# Side-chain choices in a minibinder against a bacterial regulator of ribonuclease activity B domain-containing protein

The target is a bacterial regulator of ribonuclease activity B domain-containing protein.

Target sequence: MKYPDDDIGNVFRRMEESNFDFSKEHVVDFYAVFATEKEADSVARMFLADKTRYENIETRPYDEGGMELEISKKMLVTYDSVLELQELLAERVALVRGYLDGWGVMQE

Starting minibinder: MKAKGTIDAYPVKTPGVVIFVFKWKTENGREYIIFFFLTFDDPINALKRMIRIIKRLLKELGLEAEIEVAN

Structure prediction before any mutation:
Amino acid sequence: MKYPDDDIGNVFRRMEESNFDFSKEHVVDFYAVFATEKEADSVARMFLADKTRYENIETRPYDEGGMELEISKKMLVTYDSVLELQELLAERVALVRGYLDGWGVMQE
Amino acid sequence: MKAKGTIDAYPVKTPGVVIFVFKWKTENGREYIIFFFLTFDDPINALKRMIRIIKRLLKELGLEAEIEVAN
């Protein structure tokens, strides 16, 4: 089995089925949700400390209430690179009781 | 400009998680695909969030989205 039988691995199997080009960098978007703007801004500032690593760091109102944070990074899309950023975001949102909301990538 | 696309949803073993694959084609023939992993406590809310995200991304490309959900 080329990818682990877990949630990230299932996404990679779908990408492979659709002939995703793993040989080039893509912008990957990660999302977190917070109860308040203060909490979202606190985590956003942690990413802004290294803002040159990211294509986008943006907060916006979440449709169901609270605030959403979007972190976008251009990278080679691998199981490990996605897991690494997902774990980094998880670690930072836990400081203010935020939670992960998902991630995605677009290819033409 | 308008874009027509189809959302496929793939359940996974973890409760409250879904994978969406959205494919769309613009009027000038360019094709795009998004792979998306979302958490949810309610399937209707997850679909609403995915539609909102897709529309935002398409708007950034100058496209107005027409979205069909595949069954």

All structures and changes in binding described here are computed predictions, not laboratory measurements.

## The binder's helix and the target's acidic residues

In this model, R52→K appears to leave the binder no better or worse at binding the target. R52, on the binder's helix, forms a salt bridge with target D63, and lysine keeps both the bridge and the close contact. Either positive side chain seems to serve, and the starting design remains the running best.

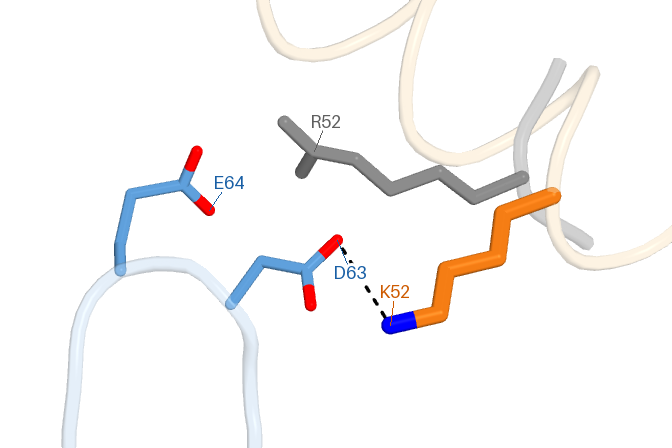
R52→K near target D63 and E64, with the old side chain gray, the new one orange and target residues blue. Throughout, dashed lines are the polar contacts of just the one model drawn; the discussion ignores those that don't recur across predictions.

Carrying R49→K, the binder is predicted to bind like the running best. This helix arginine rests against target Y62 and D101 and pairs with the charge of D101. Lysine gives up the packing but keeps the salt bridge, suggesting that the packing is dispensable.

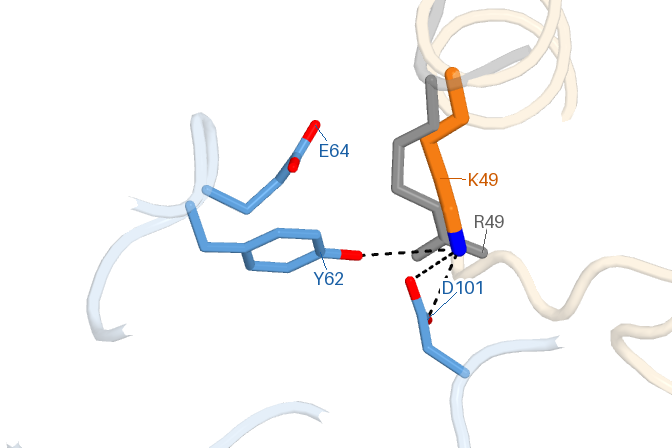
R49→K with target Y62, E64 and D101.

The N45→E variant is expected to associate with the target as readily as the running best. Both side chains only graze target E64 from the binder's helix, which may be why the added negative charge is tolerated.

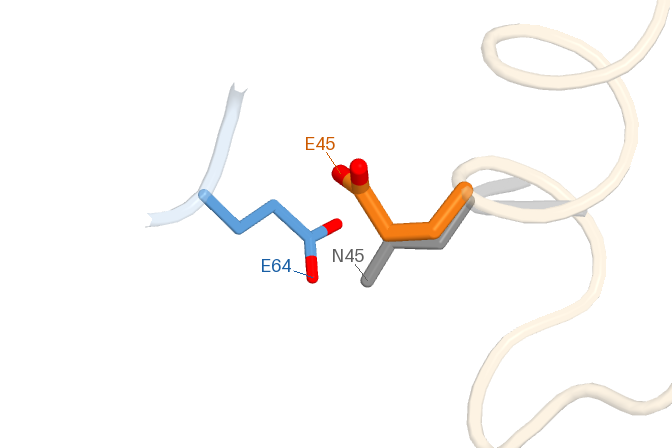
N45→E beside target E64.

## The binder's strands and loop

K23→I: no predicted change in binding. The lysine, on the binder's second strand, just brushes target S18, and isoleucine finds no lasting contact. Binder F35 also loses its contact with target R14, at no apparent cost.

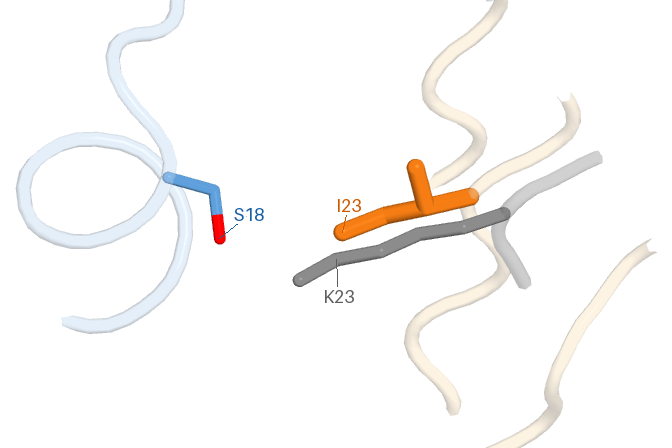
K23→I beside target S18.

The F37→V mutant should, by prediction, bind just as the running best does. F37 lies on the binder's third strand, which pairs with a target strand through backbone hydrogen bonds, and its ring touches target D7, V11 and W103. Valine keeps V11, W103 and the backbone bond to W103 but no longer reaches D7. New contacts from binder V17 to target D7 and binder K13 to target D5 may compensate.

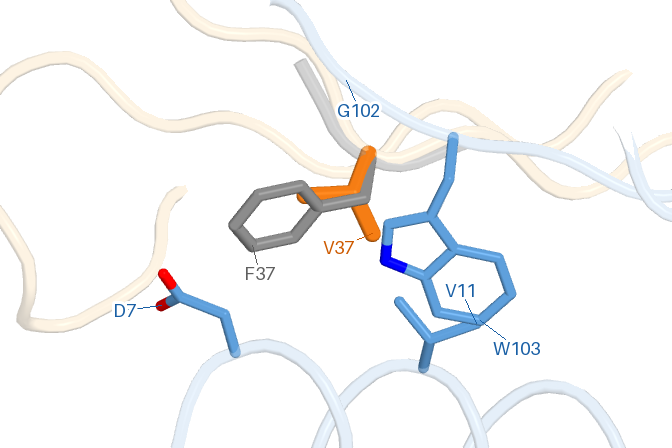
F37→V among target D7, V11, G102 and W103.

In this model, K13→N appears to make binding neither better nor worse. The binder's loop lysine forms a salt bridge with target D5, whereas asparagine holds no consistent contact. That bridge seems optional in this design.

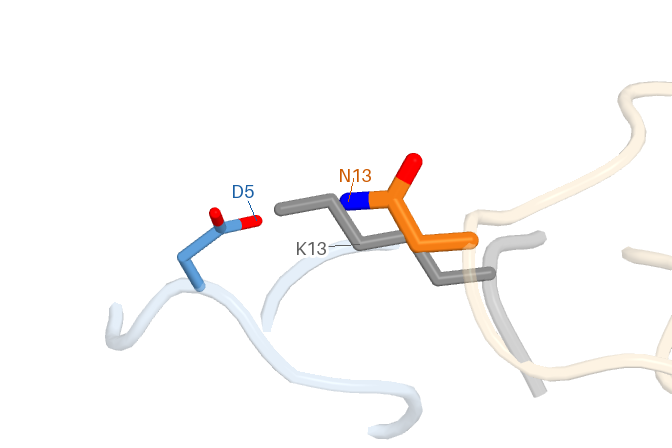
K13→N near target D5.

Carrying T14→N, the binder is expected to match the running best. The loop threonine hydrogen-bonds to target D7, and asparagine, also small and polar, preserves the bond while adding some packing against the same residue.

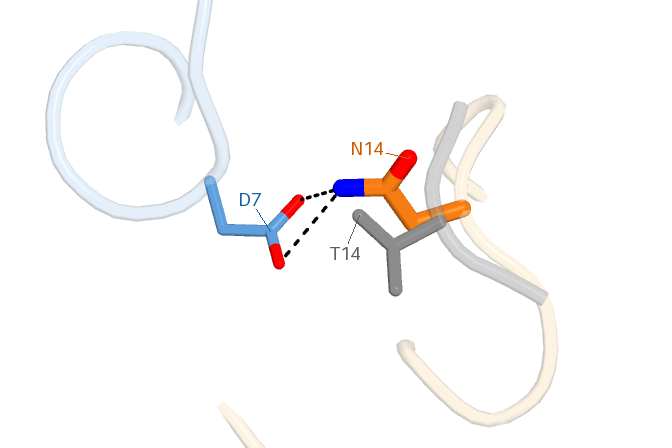
T14→N near target D7.

The F37→L variant is predicted to associate more readily than the running best. Leucine retains the ring's contacts with target D7, V11 and W103, along with the backbone bond to W103, and binder T39 gains a hydrogen bond to target D101. Leucine reaches farther than valine and is less bulky than phenylalanine, so it may let this end of the strand settle better. F37→L is carried forward.

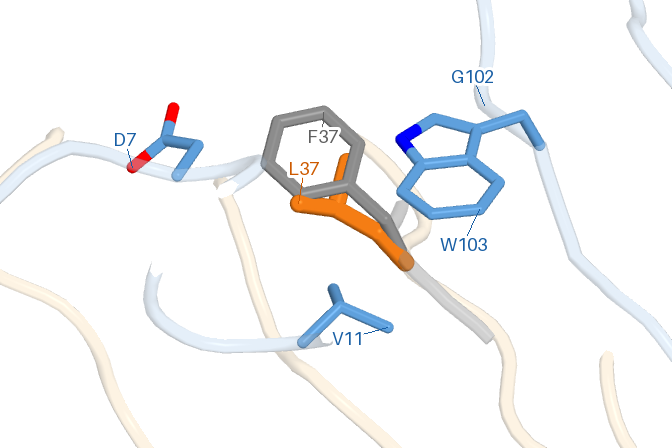
F37→L among target D7, V11, G102 and W103.

## The helix opposite target E68 and E70

R56→Q: a worse binder, by prediction. In the running best, this helix arginine forms salt bridges with target E68 and E70, although it lies against the similarly charged target R60. Neutral glutamine only skims R60 and E70. Binder R52 picks up a bridge to target E68, but that apparently does not cover the loss.

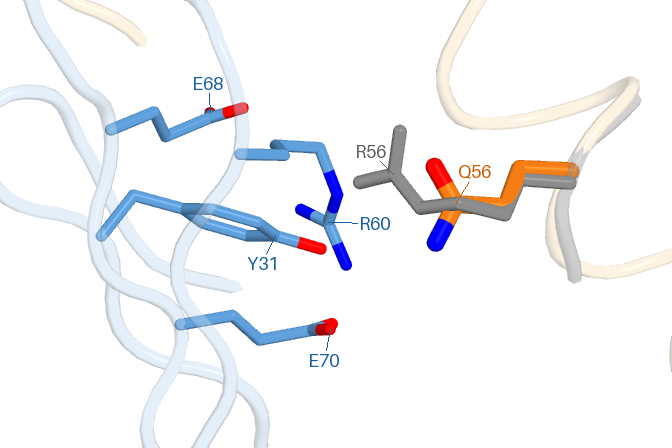
R56→Q with target Y31, R60, E68 and E70.

The R56→Y mutant is expected to bind less avidly than the running best. Tyrosine trades the arginine's salt bridges for a hydrogen bond to target E58. Together with glutamine, it suggests that attraction to the glutamates outweighs repulsion from target R60, and binder R56 stays.

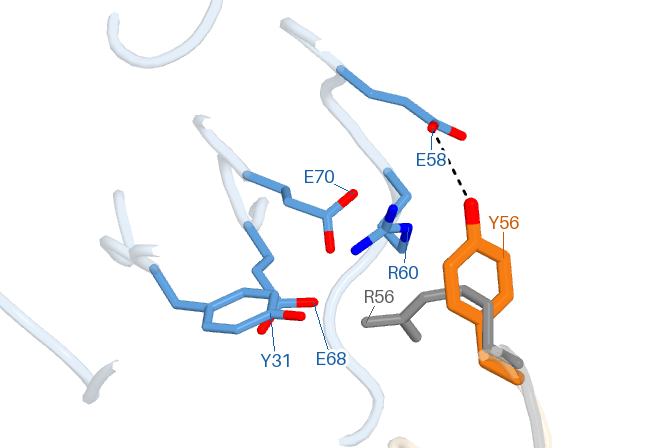
R56→Y with target Y31, E58, R60, E68 and E70.

## The target's N-terminal loop and helix

In this model, I19→N appears to leave the binder worse at binding the target. I19, on the second strand, nestles against target N10 and V11. Asparagine keeps V11 and hydrogen-bonds to target R14, but loses N10. The binder's loop contacts shift too: V12 moves from target N10 to D7, and K13 gains a backbone hydrogen bond to D7. The polar additions probably make a poor exchange for isoleucine's nonpolar fit.

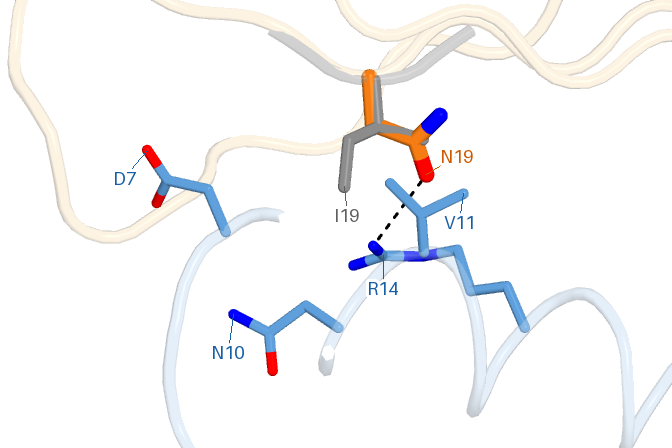
I19→N with target D7, N10, V11 and R14.

Carrying K13→L, the binder is predicted to bind worse than the running best. The salt bridge to target D5 disappears with nothing in its place. Asparagine loses the same bridge without penalty, however, so the contacts do not explain this result. A hydrophobic residue may suit the loop poorly, or the loss may matter more now that the binder carries L37.

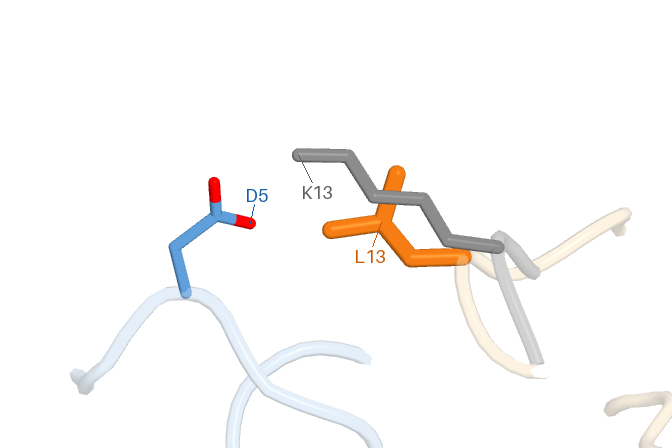
K13→L near target D5.

## The helix against the target's sheet

The L57→K variant is computed to associate more readily than the running best. The helix leucine leans on target M106, while lysine forms a salt bridge with target D29. The likely benefit is that a long, positive side chain can engage an acid that leucine cannot. L57→K joins F37→L in the running best.

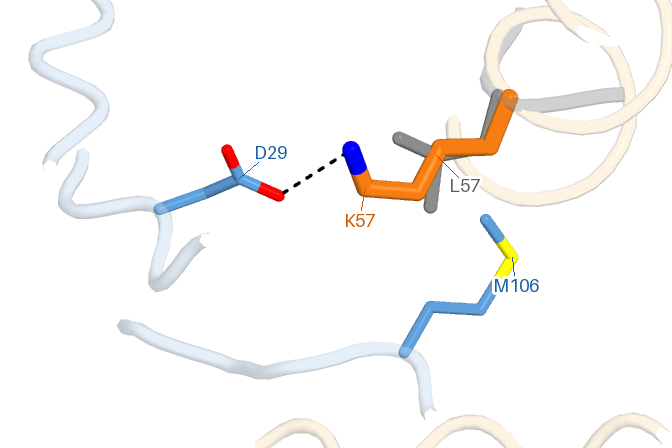
L57→K with target D29 and M106.

R49→K, now on this new background: no predicted change in binding. Here the arginine contacts target Y62 and bridges to target E68 and D101. Lysine drops E68, keeps the D101 bridge and hydrogen-bonds to Y62. As before, a positive charge near D101 seems sufficient, and the binder keeps R49.

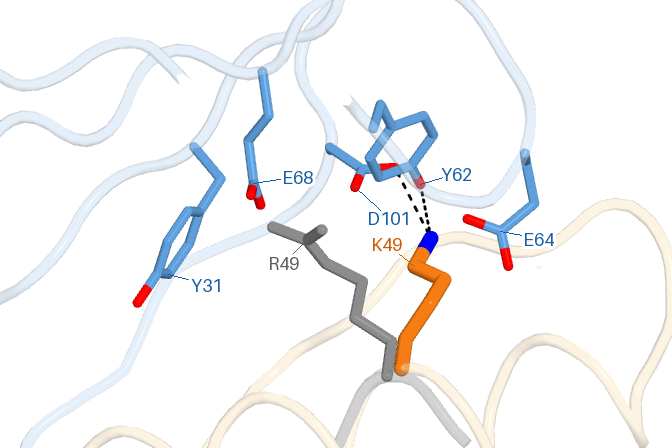
R49→K with target Y31, Y62, E64, E68 and D101.

## Along the paired strands

The F36→A mutant should bind more avidly than the running best, according to the model. F36, on the third strand, lies across target D29, Y31, W103 and G104. Alanine makes only glancing contact with W103 and G104, and binder R49 loses its bridge to target E68. These losses do not explain an improvement. Possibly the ring crowds the interface, including target D29, now the partner of binder K57. F36→A is carried forward.

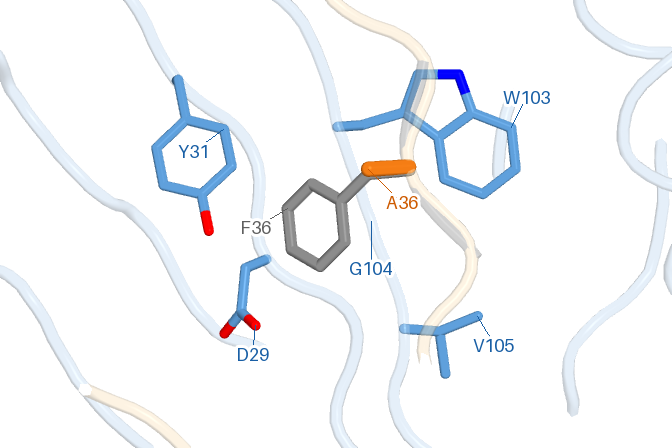
F36→A with target D29, Y31, W103, G104 and V105.

In this model, Y32→G appears to leave the binder better at binding the target. The tyrosine, on the same strand, sits against target E108, while glycine scarcely reaches Q107 or E108. Binder W24 now contacts E108, and binder R30 regains the salt bridge it makes with E108 in the starting design, though binder R49 loses its packing against target D101. Removing the ring may give W24 and R30 better access to the target's C-terminal residue. Y32→G is kept.

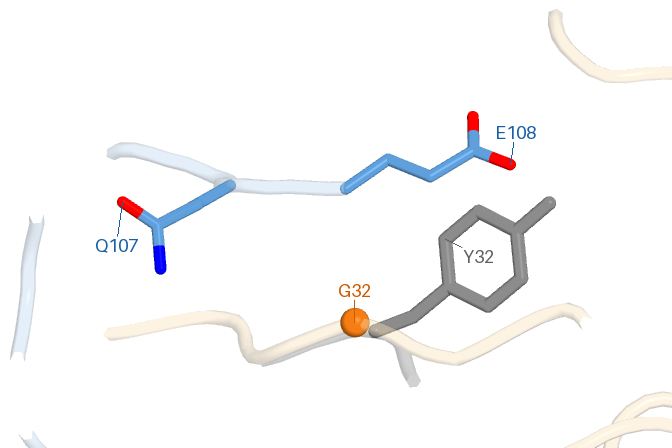
Y32→G with target Q107 and E108.

Carrying L37→K, the binder is predicted to bind like the running best. Lysine loses target V11 but keeps D7, W103 and the backbone bond, and binder R49 again lies against target D101. Lysine's long hydrocarbon stem may stand in for leucine, which stays in the design.

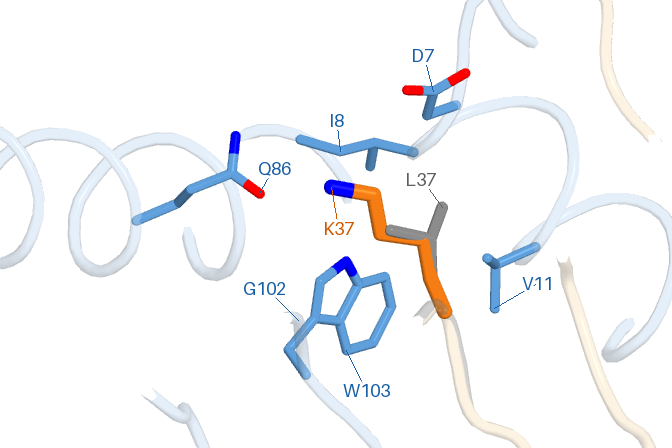
L37→K among target D7, I8, V11, Q86, G102 and W103.

## The interface as a whole

The best design overall carries Y32→G/F36→A/F37→L/L57→K. It is predicted to bind far better than the starting design, and its interface is modelled with confidence.

Final sequence: MKAKGTIDAYPVKTPGVVIFVFKWKTENGREGIIFALLTFDDPINALKRMIRIIKRKLKELGLEAEIEVAN

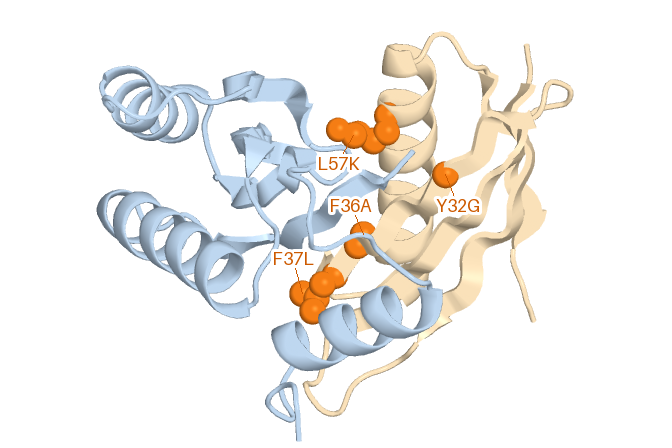
The final complex, with the target pale blue, the binder pale orange and the side chains that differ from the start as orange spheres.

The predictions favor a binder that extends the target's sheet, with backbone hydrogen bonds from binder I33, F35, L37 and T39 to target Q107, V105, W103 and D101. Nonpolar side chains flank this pairing: binder I19 and F35 meet the target's helix, and binder W24, I34 and L61 gather around target M106. Of those, only I19 is varied here, so the others' roles are read from the structure.

Along the binder's pairing strand, the predictions favor alanine at 36, glycine at 32 and leucine at 37, where lysine does about as well. The original aromatic rings fare worse at these positions, even where they touch more of the target.

On the binder's helix, they favor positive side chains facing the target's acids: R56 toward target E70 and K57 toward target D29. Either arginine or lysine serves at binder positions 49 and 52, opposite target D101 and D63. They argue against glutamine or tyrosine at binder position 56, polar asparagine at 19 and hydrophobic leucine at loop position 13.